A protein surface that exposes aromatic rings among charged side chains poses a double problem: a binder must cover the rings closely while compensating any polar group that it takes out of water. A cold-shock protein from Alphaproteobacteria presented such a surface, formed largely by its β-strands.

The target sequence was: MAKGKVKWFNAAKGYGFIQPEDGDKDIFVHVSALQEAGIESLQDDQPIEYELIDGRDGRQMAGHLKPS

The starting binder, a 125-residue nanobody, was: EVQLVESGGGVVQPGGSLRLSCAASGFTSNDTYDYWYRQAAGIERELIASITPDGSTNYVDSVKGRFTISRDNSENTMYLQMNSLRAEDTGLYYCAKEDSVREYGEYYLLPFDYWGQGTLVTVSS

Structure prediction before any mutation:
């Protein structure tokens, strides 16, 4: 599990970004990952654990979310 | 609901041309990755052409120079222009769309895709 904090999540758009603890590029997160994890909302700067999941085009996104 | 409907298939002689259309209805955004696949009888479905949200195109070698993918966002329709058709181009042609969003100058793929039911192209004498 990787660790980071929520950079922002826009519920109206249905997506946002997680800032990794290790300081590289922000990680895309879609509302479907929140639904999978039973998470109703994310707050800015909220600590969170996640796994990198490869998308169909080889780009990575956050899945298997776990609020810290 | 999102639906994709292919049209324009038919029977054509070798060396001929066809233009396939894929009309989308529903919530499809303008920031989509659009694809054409084909499937010959008894063979796995093959990706043959793609176009990114910013309009960059890619083709498999077997169709490069003969097929052209394009998109008309004002009509929510994508196209496949097929020229110099060969017998090996015979098959069922499917369109597919993957939705995306744009942030920080990059496109991020949403975790769902949409498929049409296919249109048959037969190239024979």
């Amino acid at each position: 599990m990787a660790k980071g904090k929520v950079k922002w999540f826009n519920a109206a758009k249905g997506y946002g970004f997680i800032q990794p603890e290790d300081g590289d590029k922000d990680i895309f997160v879609h509302v479907s990952a929140l639904q999978e994890a039973g998470i109703e909302s994310l707050q800015d700067d909220q600590p969170i654990e996640y796994e990198l999941i490869d998308g169909r085009d080889g780009r990575q996104m956050a899945g298997h979310l776990k609020p810290s | 609901e999102v639906q994709l409907v292919e049209s324009g298939g038919g029977v054509v002689q070798p060396g001929g041309s066809l233009r396939l259309s894929c009309a989308a209805s529903g919530f499809t955004s303008n920031d989509t990755y659009d694809y054409w696949y084909r499937q010959a009888a008894g063979i796995e479905r093959e990706l043959i052409a793609s176009i990114t949200p910013d309009g960059s195109t890619n083709y498999v070698d077997s169709v490069k120079g003969r097929f052209t993918i394009s998109r008309d966002n004002s009509e929510n329709t994508m196209y496949l222009q097929m020229n110099s058709l060969r017998a090996e181009d015979t098959g069922l042609y499917y369109c597919a769309k993957e939705d995306s969003v744009r942030e920080y100058g990059e496109y991020y793929l949403l975790p769902f895709d949409y498929w049409g039911q296919g249109t048959l192209v037969t190239v024979s004498s």

Residues were numbered sequentially along each chain. The binder's third complementarity-determining region (CDR3) lay across target Trp8, Tyr15, Phe17, Phe28 and His30 and reached the target's charged Arg56, Asp57 and Arg59. All structures and effects came from computation, and none from experiment. Each mutant was compared with the parent sequence, meaning the best design up to that point.

The swap Val101→Leu lengthened a CDR3 side chain that rested against target Tyr15 and Phe28. The mutant was predicted to have much lower affinity. It could not be placed reliably on the target, perhaps because the space beside these rings suited only a small side chain.

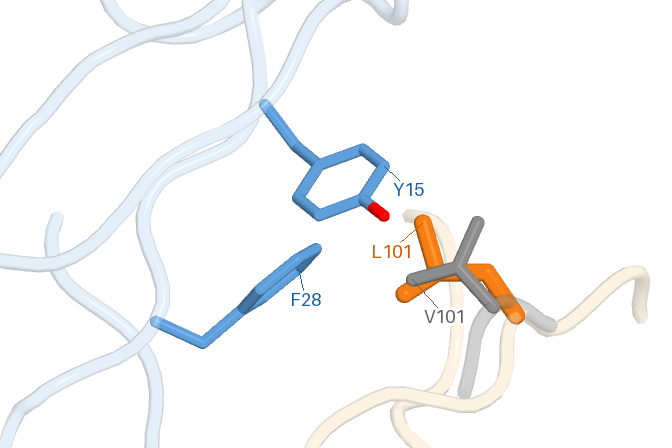
Val101→Leu is shown beside target Tyr15 and Phe28, with the old side chain gray, the new one orange and target residues blue. Here and below, any dashes link polar atoms that lie close in one sampled model; the discussion ignores those that don't recur across predictions.

Tyr108→Leu replaced a CDR3 ring that lay against target Phe17 and Phe28. Introducing it was expected to lower binding sharply. No dependable complex emerged, suggesting that leucine could not reproduce the broad face or polar tip of tyrosine.

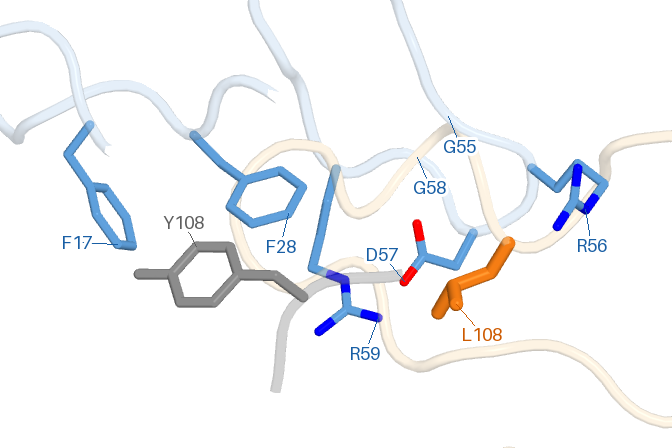
Tyr108→Leu is laid onto the parent's pose, with target Phe17, Phe28 and Gly55 through Arg59.

Leu109→Pro altered the neighboring residue, which touched target Asp57. The resulting complex was predicted to be tighter, and this mutant became the parent sequence. Proline settled against target Arg59, which lost its hydrogen bond to the backbone of binder Tyr107 but gained contact with binder Tyr33. Binder Tyr35 and Tyr37 also engaged target Arg56. Proline restricts backbone rotation and may have held the loop in a shape that brought these tyrosines within reach.

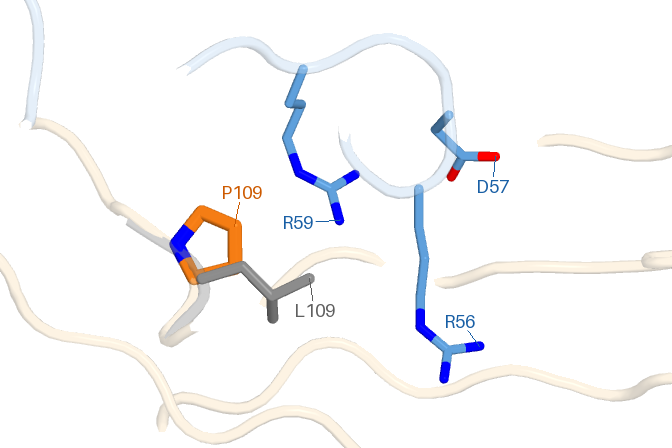
Leu109→Pro is shown with target Arg56, Asp57 and Arg59.

Val101→Tyr put an aromatic ring where valine met target Tyr15 and Phe28. With this swap, computed affinity fell steeply. The binding geometry was uncertain, but the result agreed with leucine in suggesting little spare room.

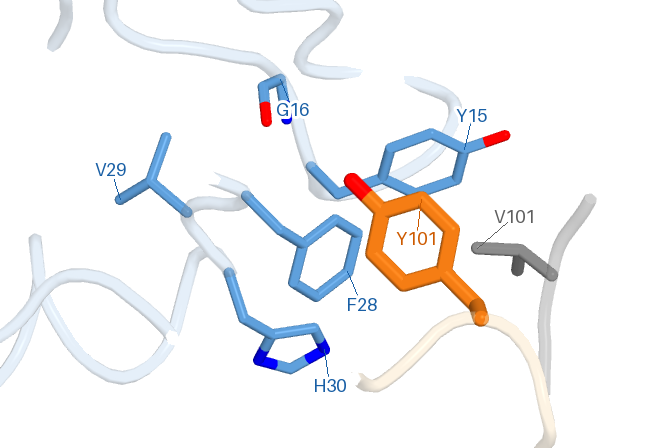
Val101→Tyr is laid onto the parent's pose, with target Tyr15, Gly16, Phe28, Val29 and His30.

Tyr108→Phe removed only the hydroxyl from the ring covering target Phe17 and Phe28. It greatly weakened predicted binding and left no reliable arrangement of the partners. A ring alone was apparently insufficient, although the parent's contacts did not reveal why the hydroxyl mattered.

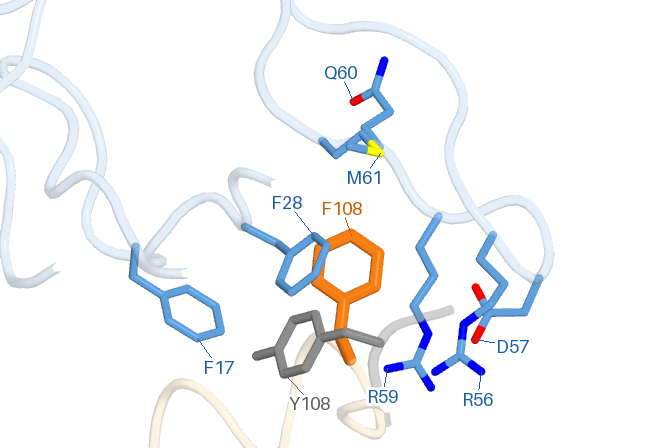
Tyr108→Phe is shown with target Phe17, Phe28, Arg56, Asp57 and Arg59 through Met61.

Pro111→Gly removed a CDR3 ring that leaned on target His30 and Met61. The swap was predicted to be roughly affinity-preserving and was not carried forward. Glycine only grazed target His30, and binder Glu103 lost its salt bridge to target Lys13. However, binder Leu110 gained contact with target Tyr15 and a backbone hydrogen bond to target His30, which may have offset the losses in this background.

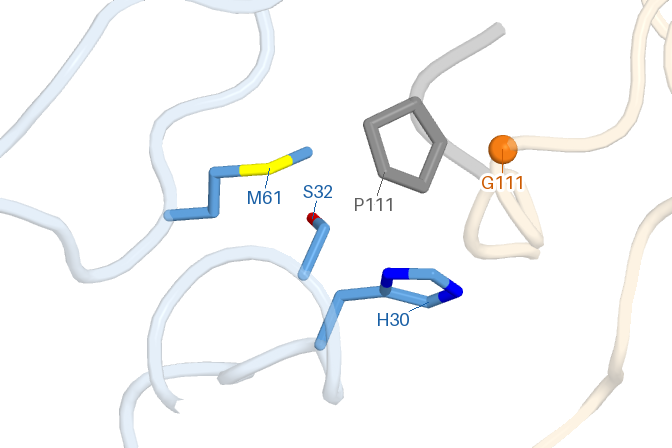
Pro111→Gly is shown with target His30, Ser32 and Met61.

Tyr33→Phe in CDR1 was paired with Asp54→Gly in CDR2. The tyrosine had lain against target Arg59, whereas the aspartate had no persistent partner on the target. Introducing both was expected to raise binding, and both entered the parent sequence. Phe33 kept the arginine contact and Gly54 gained none, so the contacts did not explain the improvement, and neither swap could be credited alone.

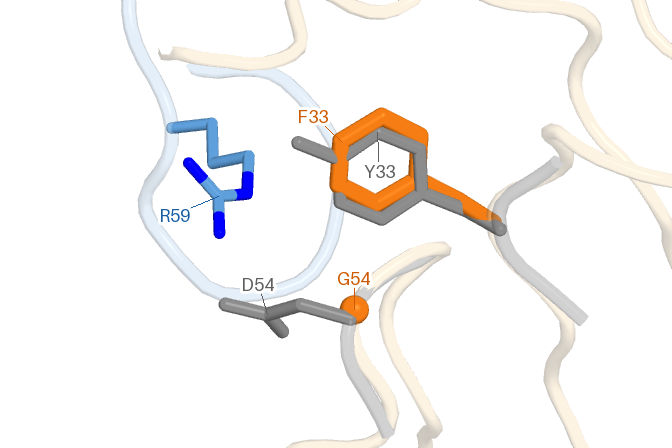
The Tyr33→Phe, Asp54→Gly mutant is shown with target Arg59.

Glu103→Gly deleted a CDR3 side chain that lay across target Trp8, Tyr15 and Phe17, hydrogen-bonded to that tyrosine and formed a salt bridge with target Lys13. The modelled complex was far looser, with no trustworthy geometry. Glutamate probably suited this spot because its methylene groups covered rings while its carboxylate satisfied polar neighbors.

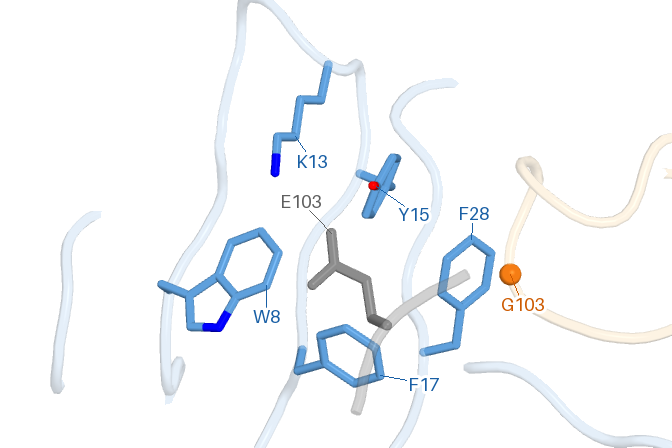
Glu103→Gly is laid onto the parent's pose, with target Trp8, Lys13, Tyr15, Phe17 and Phe28.

Tyr35→Arg placed a positive charge where a CDR1 ring met target Arg56 and Asp57. Here predicted affinity dropped markedly. The new arginine scarcely reached target Arg56, and binder Phe33 parted from target Arg59. Repulsion between like charges and loss of the ring were both plausible causes.

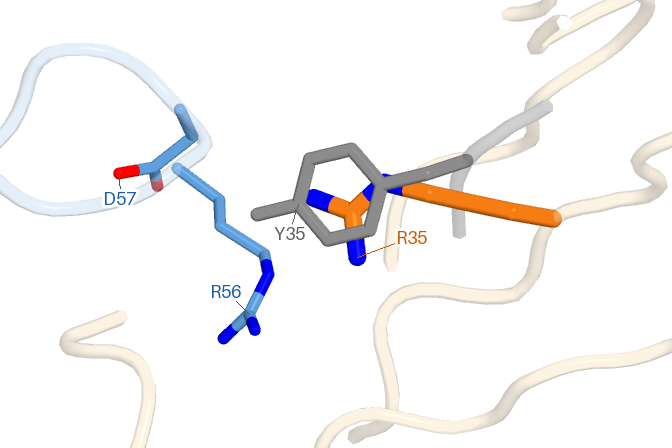
Tyr35→Arg is shown with target Arg56 and Asp57.

Ser50→Leu and Glu98→Gly were made together. The CDR2 serine had brushed target Asp57, and the CDR3 glutamate had lain against target Arg56 in a salt bridge. The pair weakened predicted binding. Leu50 made only glancing contact with those two target residues, Gly98 had no steady partner, and binder Phe33 and Pro109 left target Arg59. Either added bulk or the missing side chain could have been responsible.

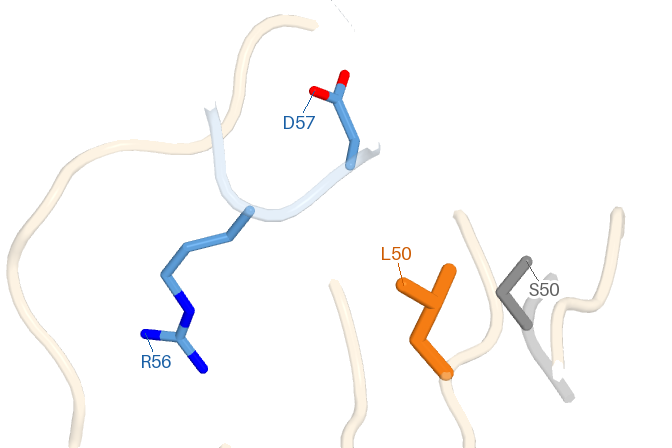
Ser50→Leu is shown with target Arg56 and Asp57.

Phe33→Asp exchanged the ring beside target Arg59 for a carboxylate. The calculation classed it as strongly affinity-lowering, and no convincing complex remained. Although aspartate can pair with arginine, this position seemed to need a broad surface for the arginine to lie against.

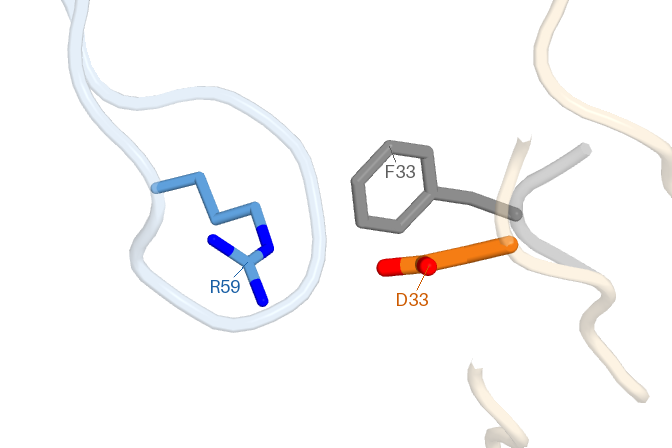
Phe33→Asp is laid onto the parent's pose, with target Arg59.

Glu98→Gln neutralized the side chain that lay against target Arg56 and formed a salt bridge with it. Introducing the amide was expected to raise binding greatly, and the mutant became the parent sequence. Gln98 hydrogen-bonded to the same arginine, while binder Phe112 gained contact with target His30. An amide costs less to remove from water than a carboxylate, so glutamine may have kept a polar link at a lower price.

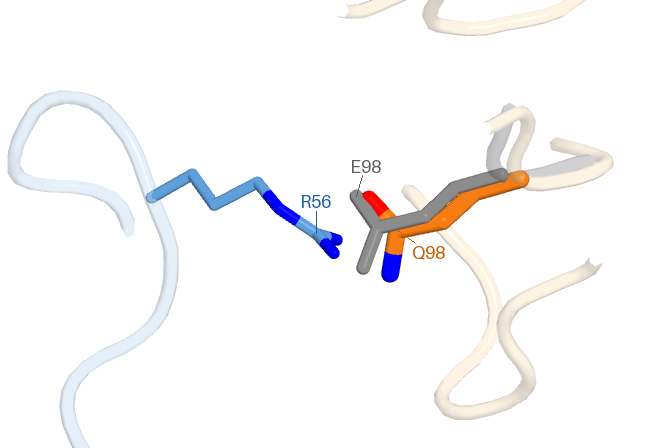
Glu98→Gln is shown with target Arg56.

Asn30→Ser and Phe33→Tyr changed two CDR1 residues, of which only the phenylalanine had a steady partner, target Arg59. This complex was predicted to be much looser than the parent's. Tyr33 merely skimmed target Asp57 and Arg59, and Ser30 stayed unengaged. Hydrogen bonds vanished from binder Ser50 and Asn58 to target Asp57, and from binder Gln98 to target Arg56. Both double mutants involving position 33 thus pointed toward phenylalanine over tyrosine, although neither isolated the effect.

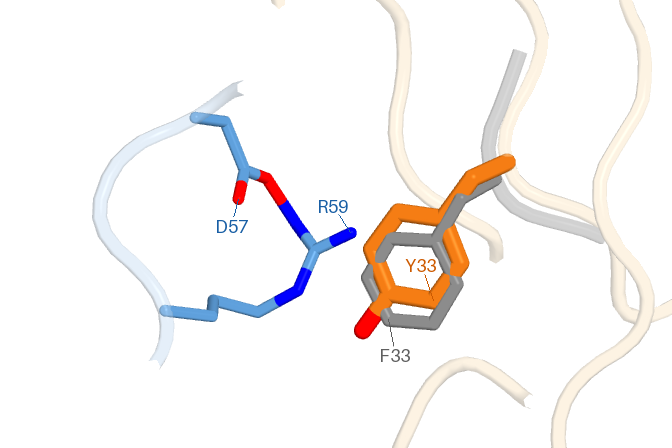
Phe33→Tyr is shown with target Asp57 and Arg59.

Val101→Phe and Tyr108→Lys replaced two residues that together covered target Tyr15, Phe17 and Phe28. With both in place, computed affinity plunged, and the binder's position became uncertain. The effects could not be separated, but crowding at 101 and loss of tyrosine at 108 each fitted the earlier single mutants.

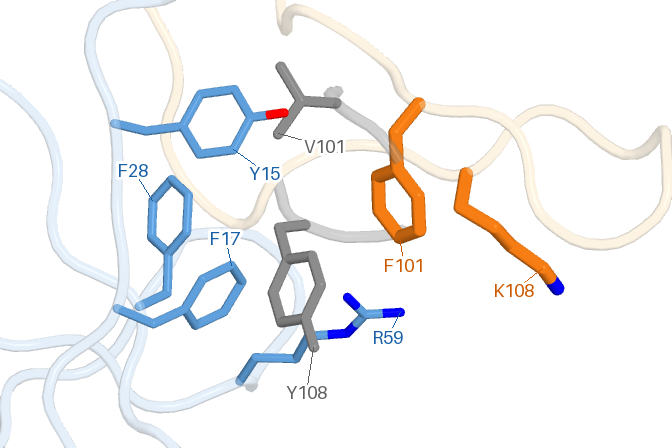
Val101→Phe and Tyr108→Lys are shown with target Tyr15, Phe17, Phe28 and Arg59.

Pro111→Gly was made again in the current parent, where proline still touched target His30 and Met61. This time it severely weakened predicted binding. Glycine made no lasting contact, binder Ser50 and Asn58 lost their hydrogen bonds to target Asp57, and the earlier gains by binder Leu110 did not recur. Tolerance of a flexible residue here apparently depended on the rest of the sequence.

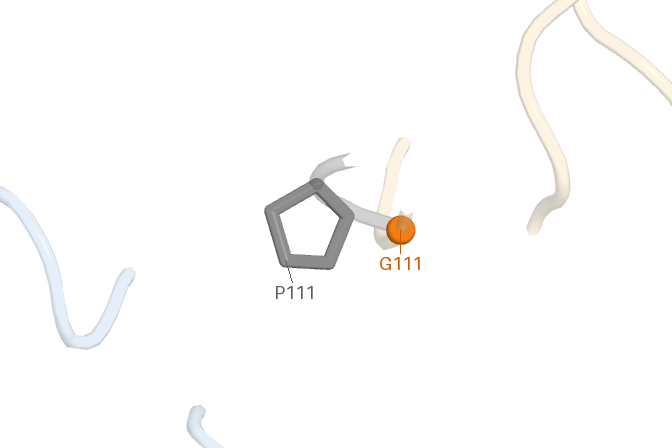
Pro111→Gly is shown with the parent laid onto the mutant's pose.

Asn58→Leu substituted a hydrocarbon of similar size for the CDR2 amide that hydrogen-bonded to target Asp57. The swap was predicted to be strongly affinity-lowering. Leucine found no steady partner and the binder shifted, losing the hydrogen bonds of its Ser50 and Gln98 and the contact of its Glu103 with target Trp8. The amide probably helped to orient the whole nanobody.

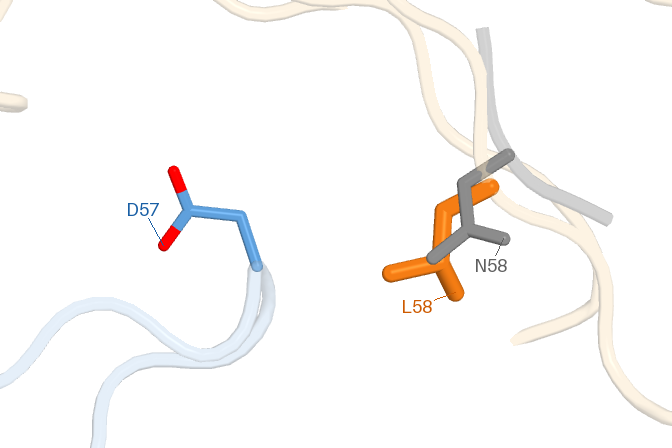
Asn58→Leu is shown with target Asp57.

Val101→Tyr was also repeated, with valine still seated against target Tyr15 and Phe28. Introducing it was again expected to lower binding steeply, and no reliable placement was found. The intervening swaps had apparently opened no room for a ring.

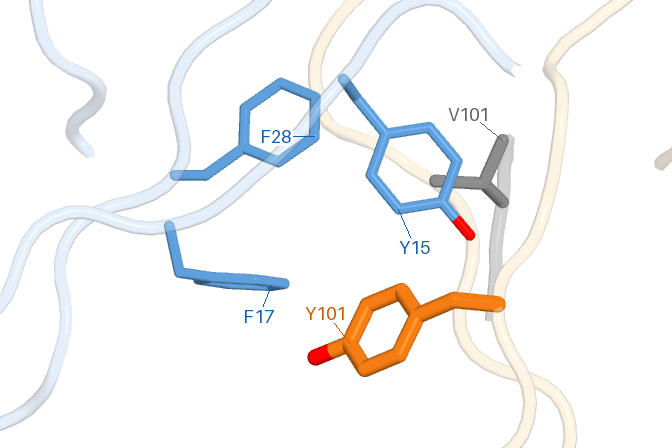
Val101→Tyr is shown with target Tyr15, Phe17 and Phe28.

Phe112→Pro replaced the CDR3 phenyl ring resting on target His30. The computed complex was far looser. Proline made no steady contact and the binder moved, so that its Leu110 reached target Phe28 while its polar links from Gln98 to target Arg56 and from Glu103 to target Lys13 broke. Lost ring packing, a constrained backbone or both could have displaced the loop.

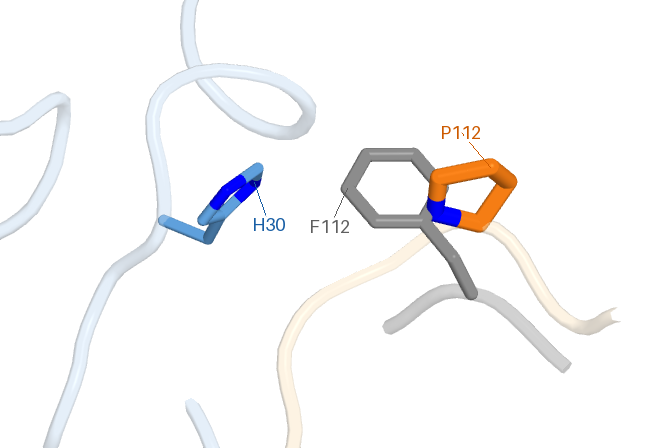
Phe112→Pro is shown with target His30.

Tyr35→Phe and Tyr104→Phe each removed a hydroxyl. Binder Tyr35 had lain against target Arg56, while Tyr104 in CDR3 touched target Phe17 and hydrogen-bonded to target Trp8. The pair greatly weakened predicted binding. Both rings retained their neighbors, but the hydrogen bond to the tryptophan gave way to simple packing, and binder Asn58 and Gln98 lost their hydrogen bonds too. At least one hydroxyl therefore seemed important, although this mutant could not show which.

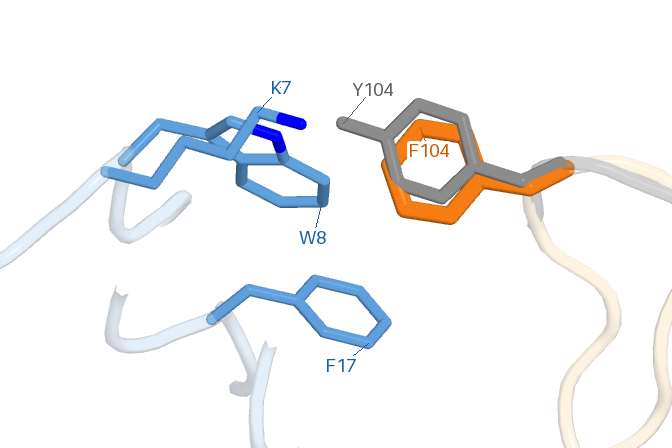
Tyr104→Phe is shown with target Lys7, Trp8 and Phe17.

The best design overall carried Tyr33→Phe, Asp54→Gly, Glu98→Gln and Leu109→Pro. Its interface was modelled with confidence, and it was predicted to bind far better than the starting nanobody.

Its sequence was: EVQLVESGGGVVQPGGSLRLSCAASGFTSNDTFDYWYRQAAGIERELIASITPGGSTNYVDSVKGRFTISRDNSENTMYLQMNSLRAEDTGLYYCAKQDSVREYGEYYPLPFDYWGQGTLVTVSS

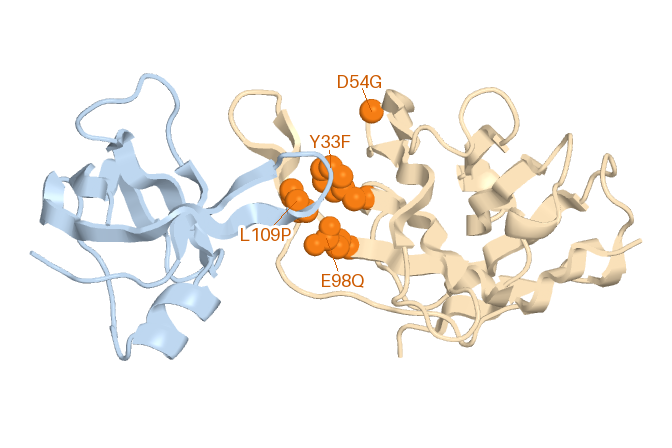
The whole final complex is shown with the target pale blue, the binder pale orange and the side chains that differ from the start as orange spheres.

Over the target's aromatic face, the predictions favored a closely fitted CDR3. Compact Val101 sat against target Tyr15 and Phe28, and Tyr108, favored with its hydroxyl intact, covered target Phe17 and Phe28. Binder Glu103 combined ring packing with a salt bridge to target Lys13, and binder Tyr104 hydrogen-bonded to target Trp8. Proline was preferred at binder position 109, beside target Arg59, and binder Pro111 and Phe112 supplied rings against target His30.

Around the target's charged segment, the predictions favored aromatic and neutral polar side chains: binder Phe33 against target Arg59, binder Tyr35 and Gln98 against target Arg56, and binder Asn58 bonded to target Asp57. Binder Tyr37, Leu47, Ser50 and Asp113 added contacts there but were never varied alone. The changes to avoid, on these predictions, were extra bulk at 101, aspartate at 33, arginine at 35, a charge-bearing glutamate at 98, glycine at 103 or 111, proline at 112, and the loss of polar groups at 58, at 108, or at 35 and 104 together.